Q: What is the target?

A: It is a protein from Thermus containing a thioredoxin-like fold. The site is a mostly helical surface, with adjoining loops, that mixes nonpolar and charged side chains.

Q: Here is the target sequence: MVAGGLILALGFLWAWTGVPREPVVLTPWLMAEAWPRRGEPYVLVFTDPLCPFCQRLEAGLAGDDALKPYVRFAPVLGHEGSYEAWLFRLVHEGWSEDEARVWLERGAEEARASGVRLTPTTVVVDGGVSKKTLVGFTAYARWRKEVMDALAGR

And here is the starting minibinder, 67 residues long: MTRKEFFKEFHKEFKEYVEELKEEFKSKNDSDSDDDDDDDDEIEAIAYAYYIRLFPKKYRKFLKENQ

Co-folded model of the target and the binder:
């Protein structure tokens, strides 16, 4: 009982005190090849089609014509079948299967090298640097506000 | 069946589903709207969201049946 309570308290304190995790590293490949290619500022979303929170984020994005033009994706393979689910997505978007496989294999390595551990993770990029990093997702309106504020320099 | 063949059949099934939804929506919508592109995009997004959620179950079933 006491040991269980202490573990929960330490876990909660960790989240509250915000012991720094390693920042997301924007590798040259991520800046160049995250899909679609876009100039700055942009919103880099590390995503996995099989992640329920990613699905909810992207459902909100589908109807957001103001924000969509800024968004780029980096692939995360966090579940069994995530690679094939990503292939389905990319081919649906017009990629050849061969190009999609090359991008996915390299992009998954680059996403791991960036230090991202949770999906979705969002990085607002301007001037070659992260202006904002959001780990996780709870509600589209809150996520959108944070992202739009960061895009505006706020 | 290979993984490549499974993928192609799943994608073909998805495309057929999208076209069925477009036909159903068009047949039930009797308005003189000119903005079919917006409706088609929404229909396709709904279909994609449905099929991406089906993918893990179908893929795992495929793997078990083709071990």
């Amino acid at each position: 009982m006491v040991a269980g309570g202490l573990i929960l308290a330490l876990g909660f304190l960790w989240a509250w005190t915000g012991v720094p995790r390693e920042p997301v590293v924007l590798t040259p490949w991520l800046m160049a090849e995250a899909w679609p290619r876009r100039g700055e500022p942009y919103v880099l979303v590390f995503t996995d089609p099989l992640c329920p929170f990613c699905q909810r984020l992207e459902a909100g994005l589908a109807g957001d014509d103001a924000l969509k033009p800024y968004v780029r994706f980096a692939p995360v393979l966090g579940h069994e079948g995530s690679y094939e689910a990503w292939l389905f997505r990319l081919v649906h978007e017009g990629w050849s299967e061969d190009e999609a496989r090359v991008w996915l294999e390299r992009g998954a390595e680059e996403a791991r090298a960036s230090g991202v551990r949770l999906t979705p993770t969002t990085v607002v990029v301007d001037g070659g640097v992260s202006k904002k990093t959001l780990v996780g997702f709870t509600a589209y309106a809150r996520w959108r506000k944070e992202v739009m504020d960061a895009l505006a320099g706020r | 069946m290979t993984r490549k063949e499974f993928f192609k059949e799943f994608h073909k099934e998805f495309k057929e589903y999208v076209e069925e939804l477009k036909e159903e929506f068009k047949s039930k919508n009797d308005s003189d709207s000119d903005d079919d592109d917006d409706d088609d995009d929404e229909i396709e997004a709904i279909a994609y969201a449905y099929y991406i959620r089906l993918f893990p179950k179908k893929y795992r079933k495929f793997l078990k049946e083709n071990q």

How are replacements in the binder judged?

A: Each candidate is compared with its parent, the best design so far. All structures and outcomes are computed predictions about the interface, not measurements.

Q: What does Tyr59 to Arg do to binding?

A: It is predicted to weaken binding. An aromatic ring in the binder's second helix gives way to a positive charge, but neither version can be placed reliably on the target, so the reason is unclear.

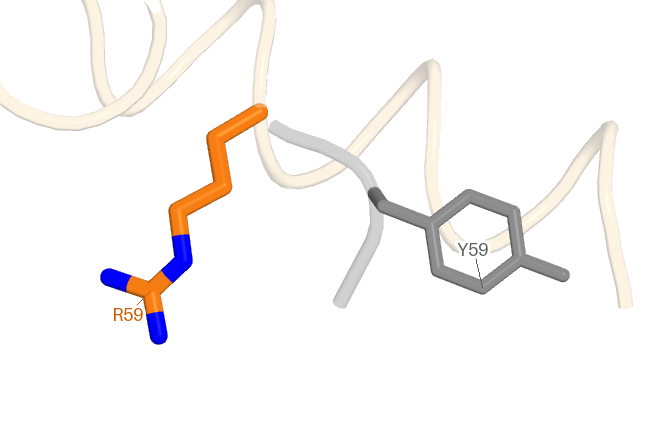
Tyr59 to Arg is overlaid with the old side chain gray and the new orange; target residues, blue in close-ups, are too distant to appear here. Throughout, dashed lines are the polar contacts of just the one model drawn; only those that persist from model to model count as bonds in the text.

Q: Should Phe14 to His, Glu44 to Thr and Tyr59 to Lys be considered a gain-of-binding combination?

A: No, it loses predicted binding. Both binder helices change, but the placement stays uncertain and no single replacement can be blamed.

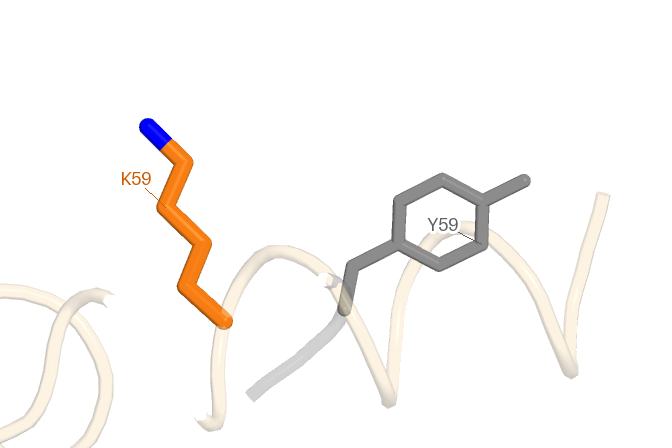
Tyr59 to Lys is overlaid, with no target residue nearby.

Q: What happens to binding with Arg53 to Leu, Pro56 to Met and Arg60 to Asn?

A: It is expected to go down. The second helix sheds two positive charges and a proline, again without trustworthy contacts to interpret.

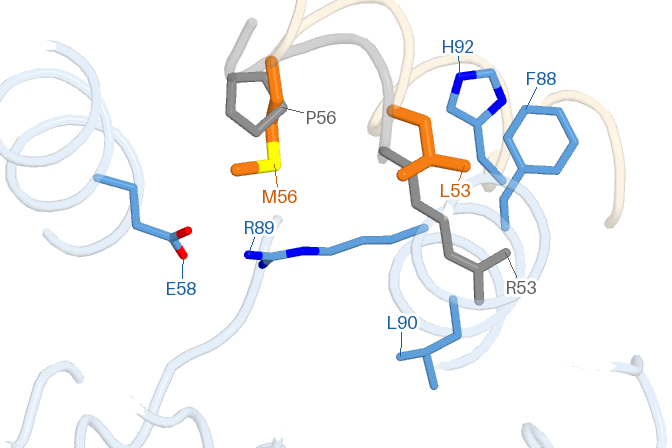
Pro56 to Met and Arg53 to Leu are overlaid near target Glu58, Phe88, Arg89 and His92.

Q: Might Tyr48 to Glu, Arg53 to Thr and Tyr59 to Lys make a poorer binder?

A: Yes, poorer binding is expected. How this candidate docks is also unresolved, and the starting design remains the parent.

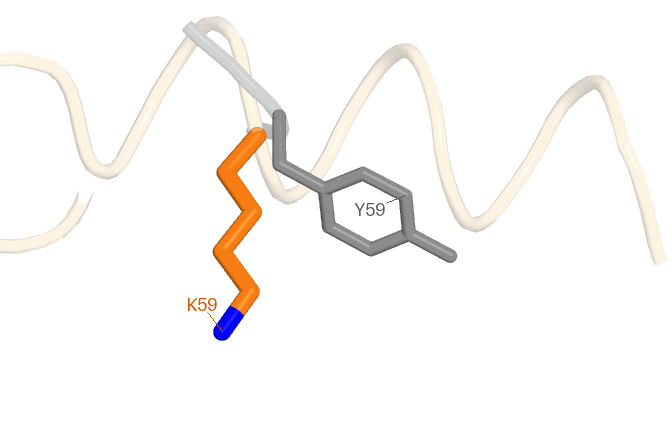
Tyr59 to Lys is overlaid, with no target residue in range.

Q: What do Arg3 to Lys, Glu42 to Ile and Ile52 to Ser do?

A: They strengthen predicted binding, and this candidate becomes the parent. The binder now has a credible placement. Its Ile42 rests against target Gly63, where the absence of a side chain may let a nonpolar group approach closely. Its small Ser52 only grazes target Pro49, Leu50, Ala85 and Phe88, while its Lys3 lies near the similarly charged target Arg101. The credit cannot be divided among the three.

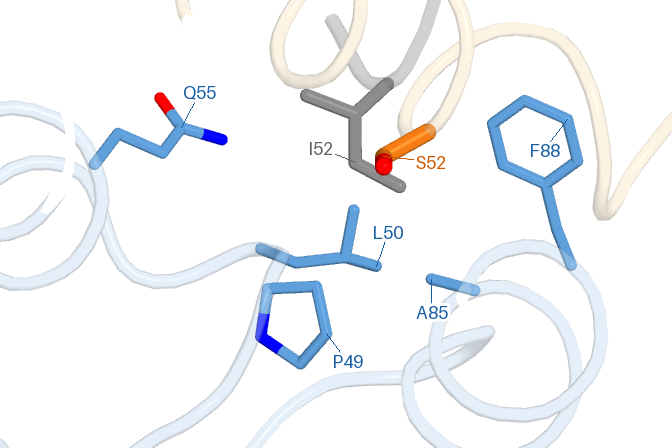
Ile52 to Ser is shown beside target Pro49, Leu50, Gln55, Ala85 and Phe88.

Q: Is Tyr48 to Met a gain-of-binding replacement?

A: Yes, the predicted gain is large, and it is carried forward. Tyr48, in the second helix, lies against target Phe88, Arg89 and His92 and hydrogen-bonds to that histidine. Methionine keeps all three neighbours but gives up the bond. Its flexible chain probably fits this patch better than a broad, rigid ring.

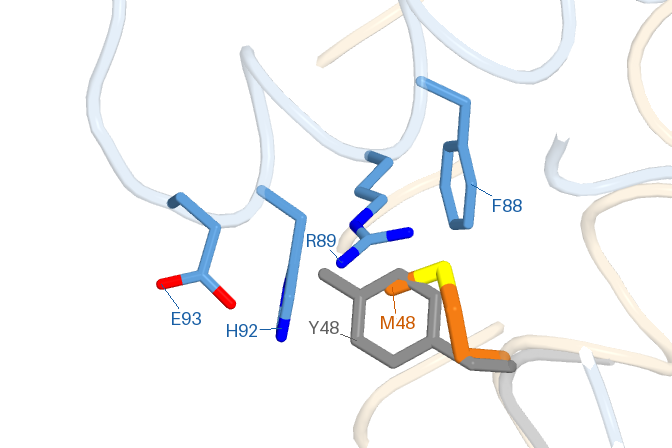
Tyr48 to Met is shown with target Phe88, Arg89, His92 and Glu93.

Q: What happens with Phe10 to Gln, Asp37 to Glu and Asp41 to Asn?

A: Modelled binding goes up, making this the parent. Binder Asn41 still touches target Ala62. It loses the aspartate's salt bridge to target Lys68, but no longer holds a negative charge near target Asp65, possibly a worthwhile trade. Binder position 10 largely lets go of target Phe88, position 37 has no lasting contact either way, and binder Ser52 settles against target Pro49. No replacement is tested alone.

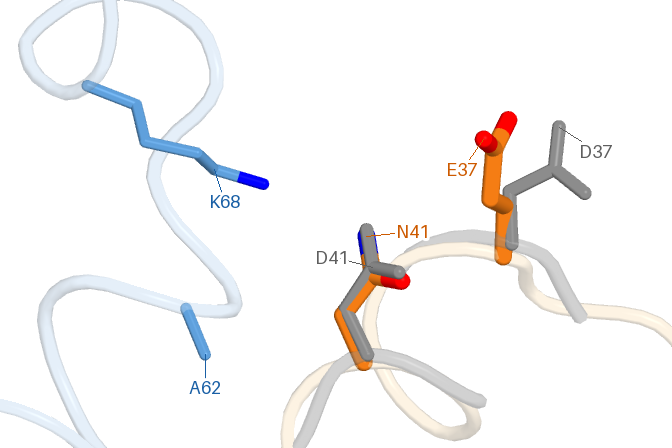
Asp41 to Asn and Asp37 to Glu are shown with target Ala62 and Lys68.

Q: Might the Tyr51 to Met candidate bind more poorly?

A: Yes, much poorer binding is expected. Tyr51, in the second helix, leans on target Phe88, and with methionine the binder has no dependable placement. This suggests that an aromatic ring matters here, although methionine suits position 48 one turn away.

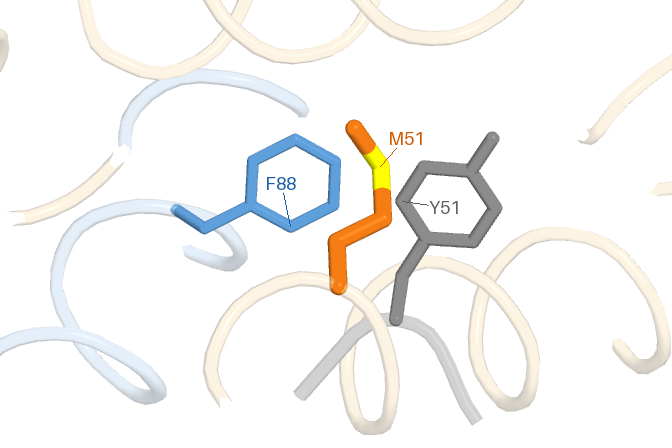
Tyr51 to Met is overlaid beside target Phe88.

Q: What does Ser52 to Trp do to binding?

A: It weakens computed binding. Tryptophan keeps serine's contact with target Pro49 and also reaches target Gln55, Ala85 and Arg89, but binder Met48 loses touch with that arginine. The bulky ring may disturb neighbouring packing, so extra contacts need not help.

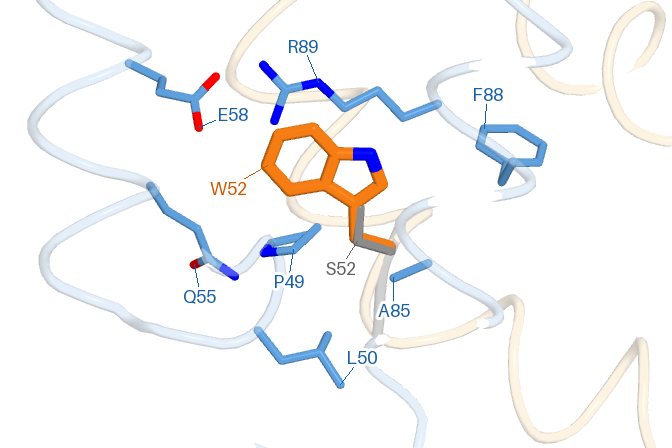
Ser52 to Trp is shown among target residues including Pro49, Gln55, Ala85 and Arg89.

Q: Do Phe14 to Leu, Asp34 to Glu and Asp38 to Glu bring a gain?

A: No, predicted binding is about the same, and the parent stays. In the first helix, leucine covers target Phe88 and His92 as phenylalanine does. Binder loop position 34 makes no lasting contact, while Glu38 leaves target Gly63 and remains near target Asp65. Binder His11 and Glu44 each lose a hydrogen bond to target His92, and binder Lys3 stops packing against target Glu97, apparently at little net cost.

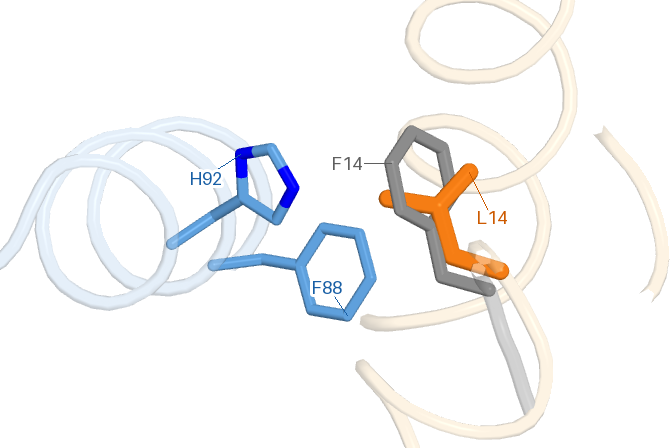
Phe14 to Leu is shown against target Phe88 and His92.

Q: What happens with Phe14 to Asn, Asp38 to Gln and Arg53 to Lys?

A: Predicted binding falls sharply. Polar Asn14 abandons target Phe88 and His92, Gln38 leaves target Gly63, and Lys53 lacks arginine's hydrogen bond to target Gln55. The binder shifts, loosening its Lys3 and Phe7 from target Glu97 and its Ile42 from target Gly63. Lost nonpolar packing at position 14 is one plausible contributor.

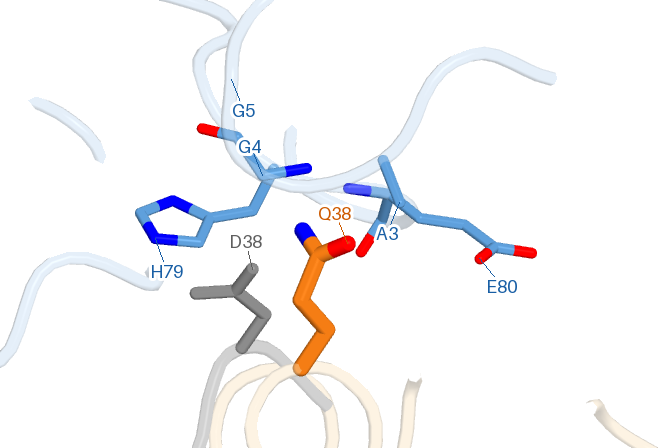
Asp38 to Gln is overlaid near target Ala3, Gly4, Gly5, His79 and Glu80.

Q: Might His11 to Ser, Phe14 to Leu and Met48 to Leu reduce binding?

A: Yes, a large loss is expected, with no reliable docking. The parent's His11, in the first helix, nestles against target Phe88, Val91 and His92 and hydrogen-bonds to the backbone there. Serine may be too short for that, and branched leucine may fit position 48 poorly. Leu14 also appears in the neutral candidate, making it a less likely cause.

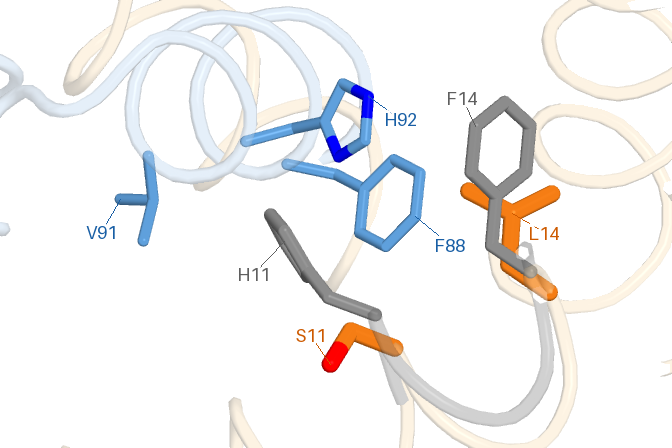
His11 to Ser and Phe14 to Leu are overlaid beside target Phe88, Val91 and His92.

Q: What do Ile42 to Leu, Met48 to Thr and Phe55 to Leu do?

A: They greatly weaken predicted binding and leave the placement uncertain. Three second-helix packing residues change at once, including Phe55, which lies against target Glu84 and Phe88. Shortening position 48 and removing the ring at 55 could both erode the packing around that target phenylalanine.

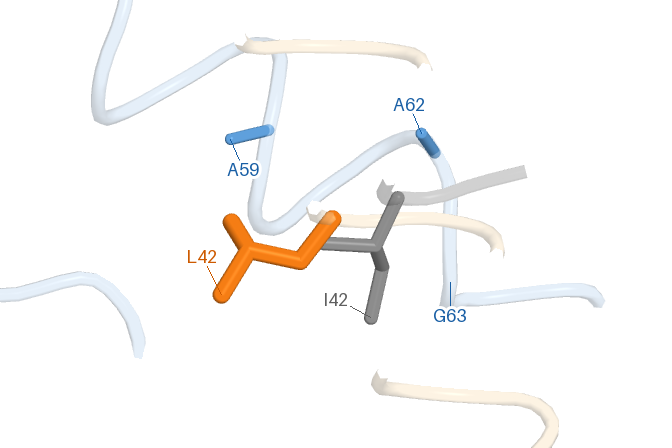
Ile42 to Leu is overlaid near target Ala59, Ala62 and Gly63.

Q: Should Phe14 to Met, Phe55 to Tyr and Arg60 to Asn count as a gain?

A: No, the computed loss is large. Met14 and Tyr55 retain their predecessors' partners, but neutral Asn60 cannot form arginine's salt bridges with target Glu80 and Glu84. Binder Lys3 also loses its salt bridge and packing with target Glu97, and binder His11 loses a hydrogen bond to target His92. The missing charge pairs are a plausible cause.

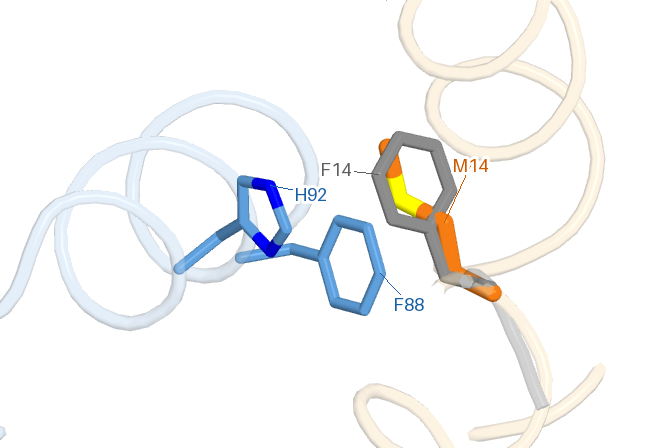
Phe14 to Met is shown with target Phe88 and His92.

Q: What happens with Lys3 to Gln, Arg53 to Lys and Phe55 to Tyr?

A: Binding is predicted to go down. Uncharged Gln3 forfeits the salt bridge to target Glu97, and Lys53 merely brushes target Leu50 and Gln55, without the hydrogen bond. Tyr55 keeps the same neighbours, but binder His11 loses packing with target Phe88 and Val91 and its bond to the target's His92 backbone. Any of these losses might contribute.

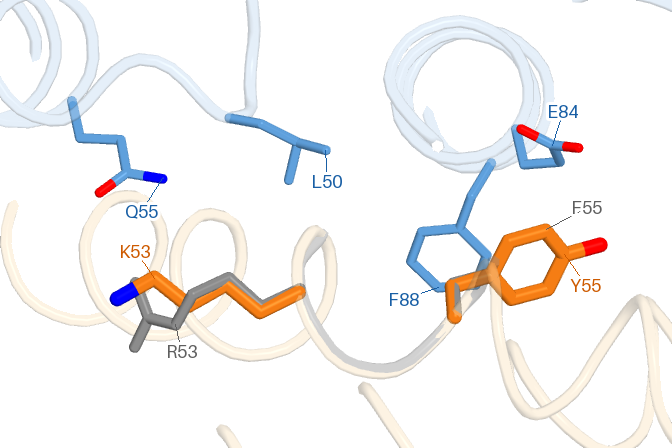
Phe55 to Tyr and Arg53 to Lys are shown with target Leu50, Gln55, Glu84 and Phe88.

Q: Might His11 to Met, Phe14 to Thr and Asn41 to Asp give poorer binding?

A: Yes, far poorer binding is predicted, and no convincing placement emerges. Judging from the parent, Met11 cannot donate histidine's hydrogen bonds, Thr14 offers less nonpolar surface, and Asp41 could restore repulsion from target Asp65.

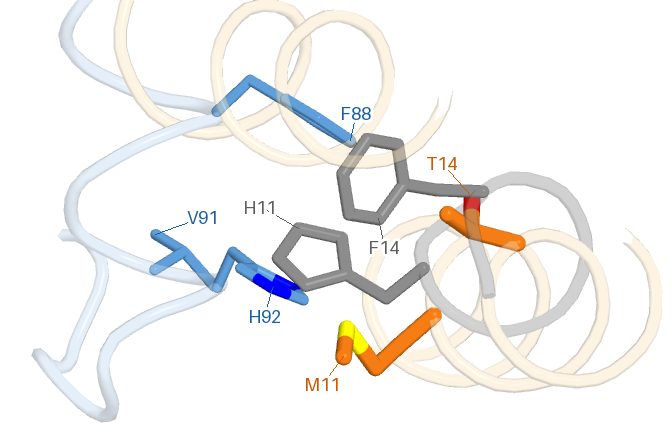
His11 to Met and Phe14 to Thr are overlaid near target Phe88, Val91 and His92.

Q: What do Lys3 to Glu, Phe14 to Trp and Asp38 to Glu do?

A: They weaken modelled binding. Glu3 gains a salt bridge to target Arg101 but now faces target Glu97 with a matching charge. Trp14 still covers target Phe88 and His92, while binder Ser52 leaves target Pro49. Contact with target Gly63 and hydrogen bonds to target His92 are lost too, as in the neutral candidate carrying Glu38, so the charge reversal or the larger ring seems likelier to be responsible.

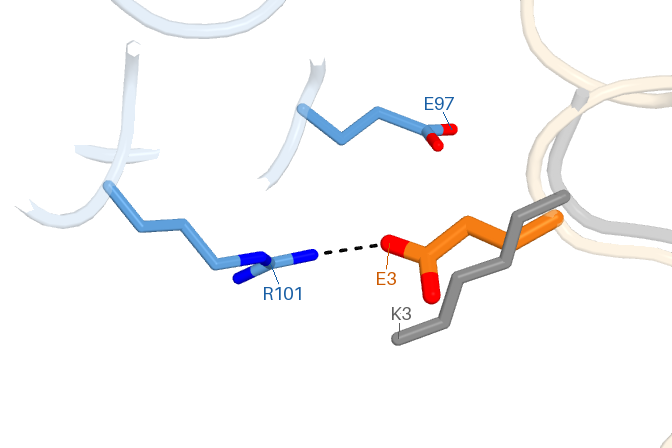
Lys3 to Glu is shown with target Glu97 and Arg101.

Q: Which design is best overall?

A: The one combining Arg3 to Lys, Phe10 to Gln, Asp37 to Glu, Asp41 to Asn, Glu42 to Ile, Tyr48 to Met and Ile52 to Ser. It has a confidently modelled interface and far better predicted binding than the start.

Its sequence is: MTKKEFFKEQHKEFKEYVEELKEEFKSKNDSDSDDDEDDDNIIEAIAMAYYSRLFPKKYRKFLKENQ

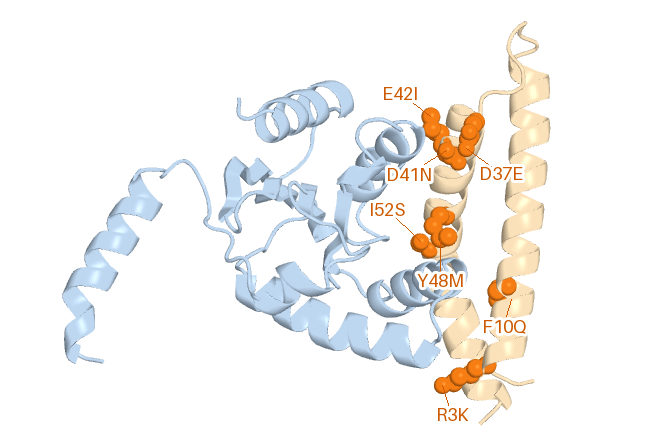
The whole complex shows the target pale blue, the binder pale orange and side chains changed from the start as orange spheres.

Q: What does this target want from a binder?

A: The predictions favor two helices gathered around target Phe88 and His92. On the binder, that means histidine at 11, a sizeable nonpolar residue such as phenylalanine or leucine at 14, flexible methionine at 48, and aromatic rings at 51 and 55. Position 52 does better small.

Around that core, they favor binder Lys3 facing target Glu97, binder Arg60 bridging target Glu80 and Glu84, and binder Arg53 bonding to target Gln55, with uncharged residues at 41 and 42 beside target Ala62 and Gly63. They disfavor removing those charge pairs, putting small polar residues in the core, or crowding position 52. The evidence is clearest at 48, 51 and 52, where single replacements isolate the effect.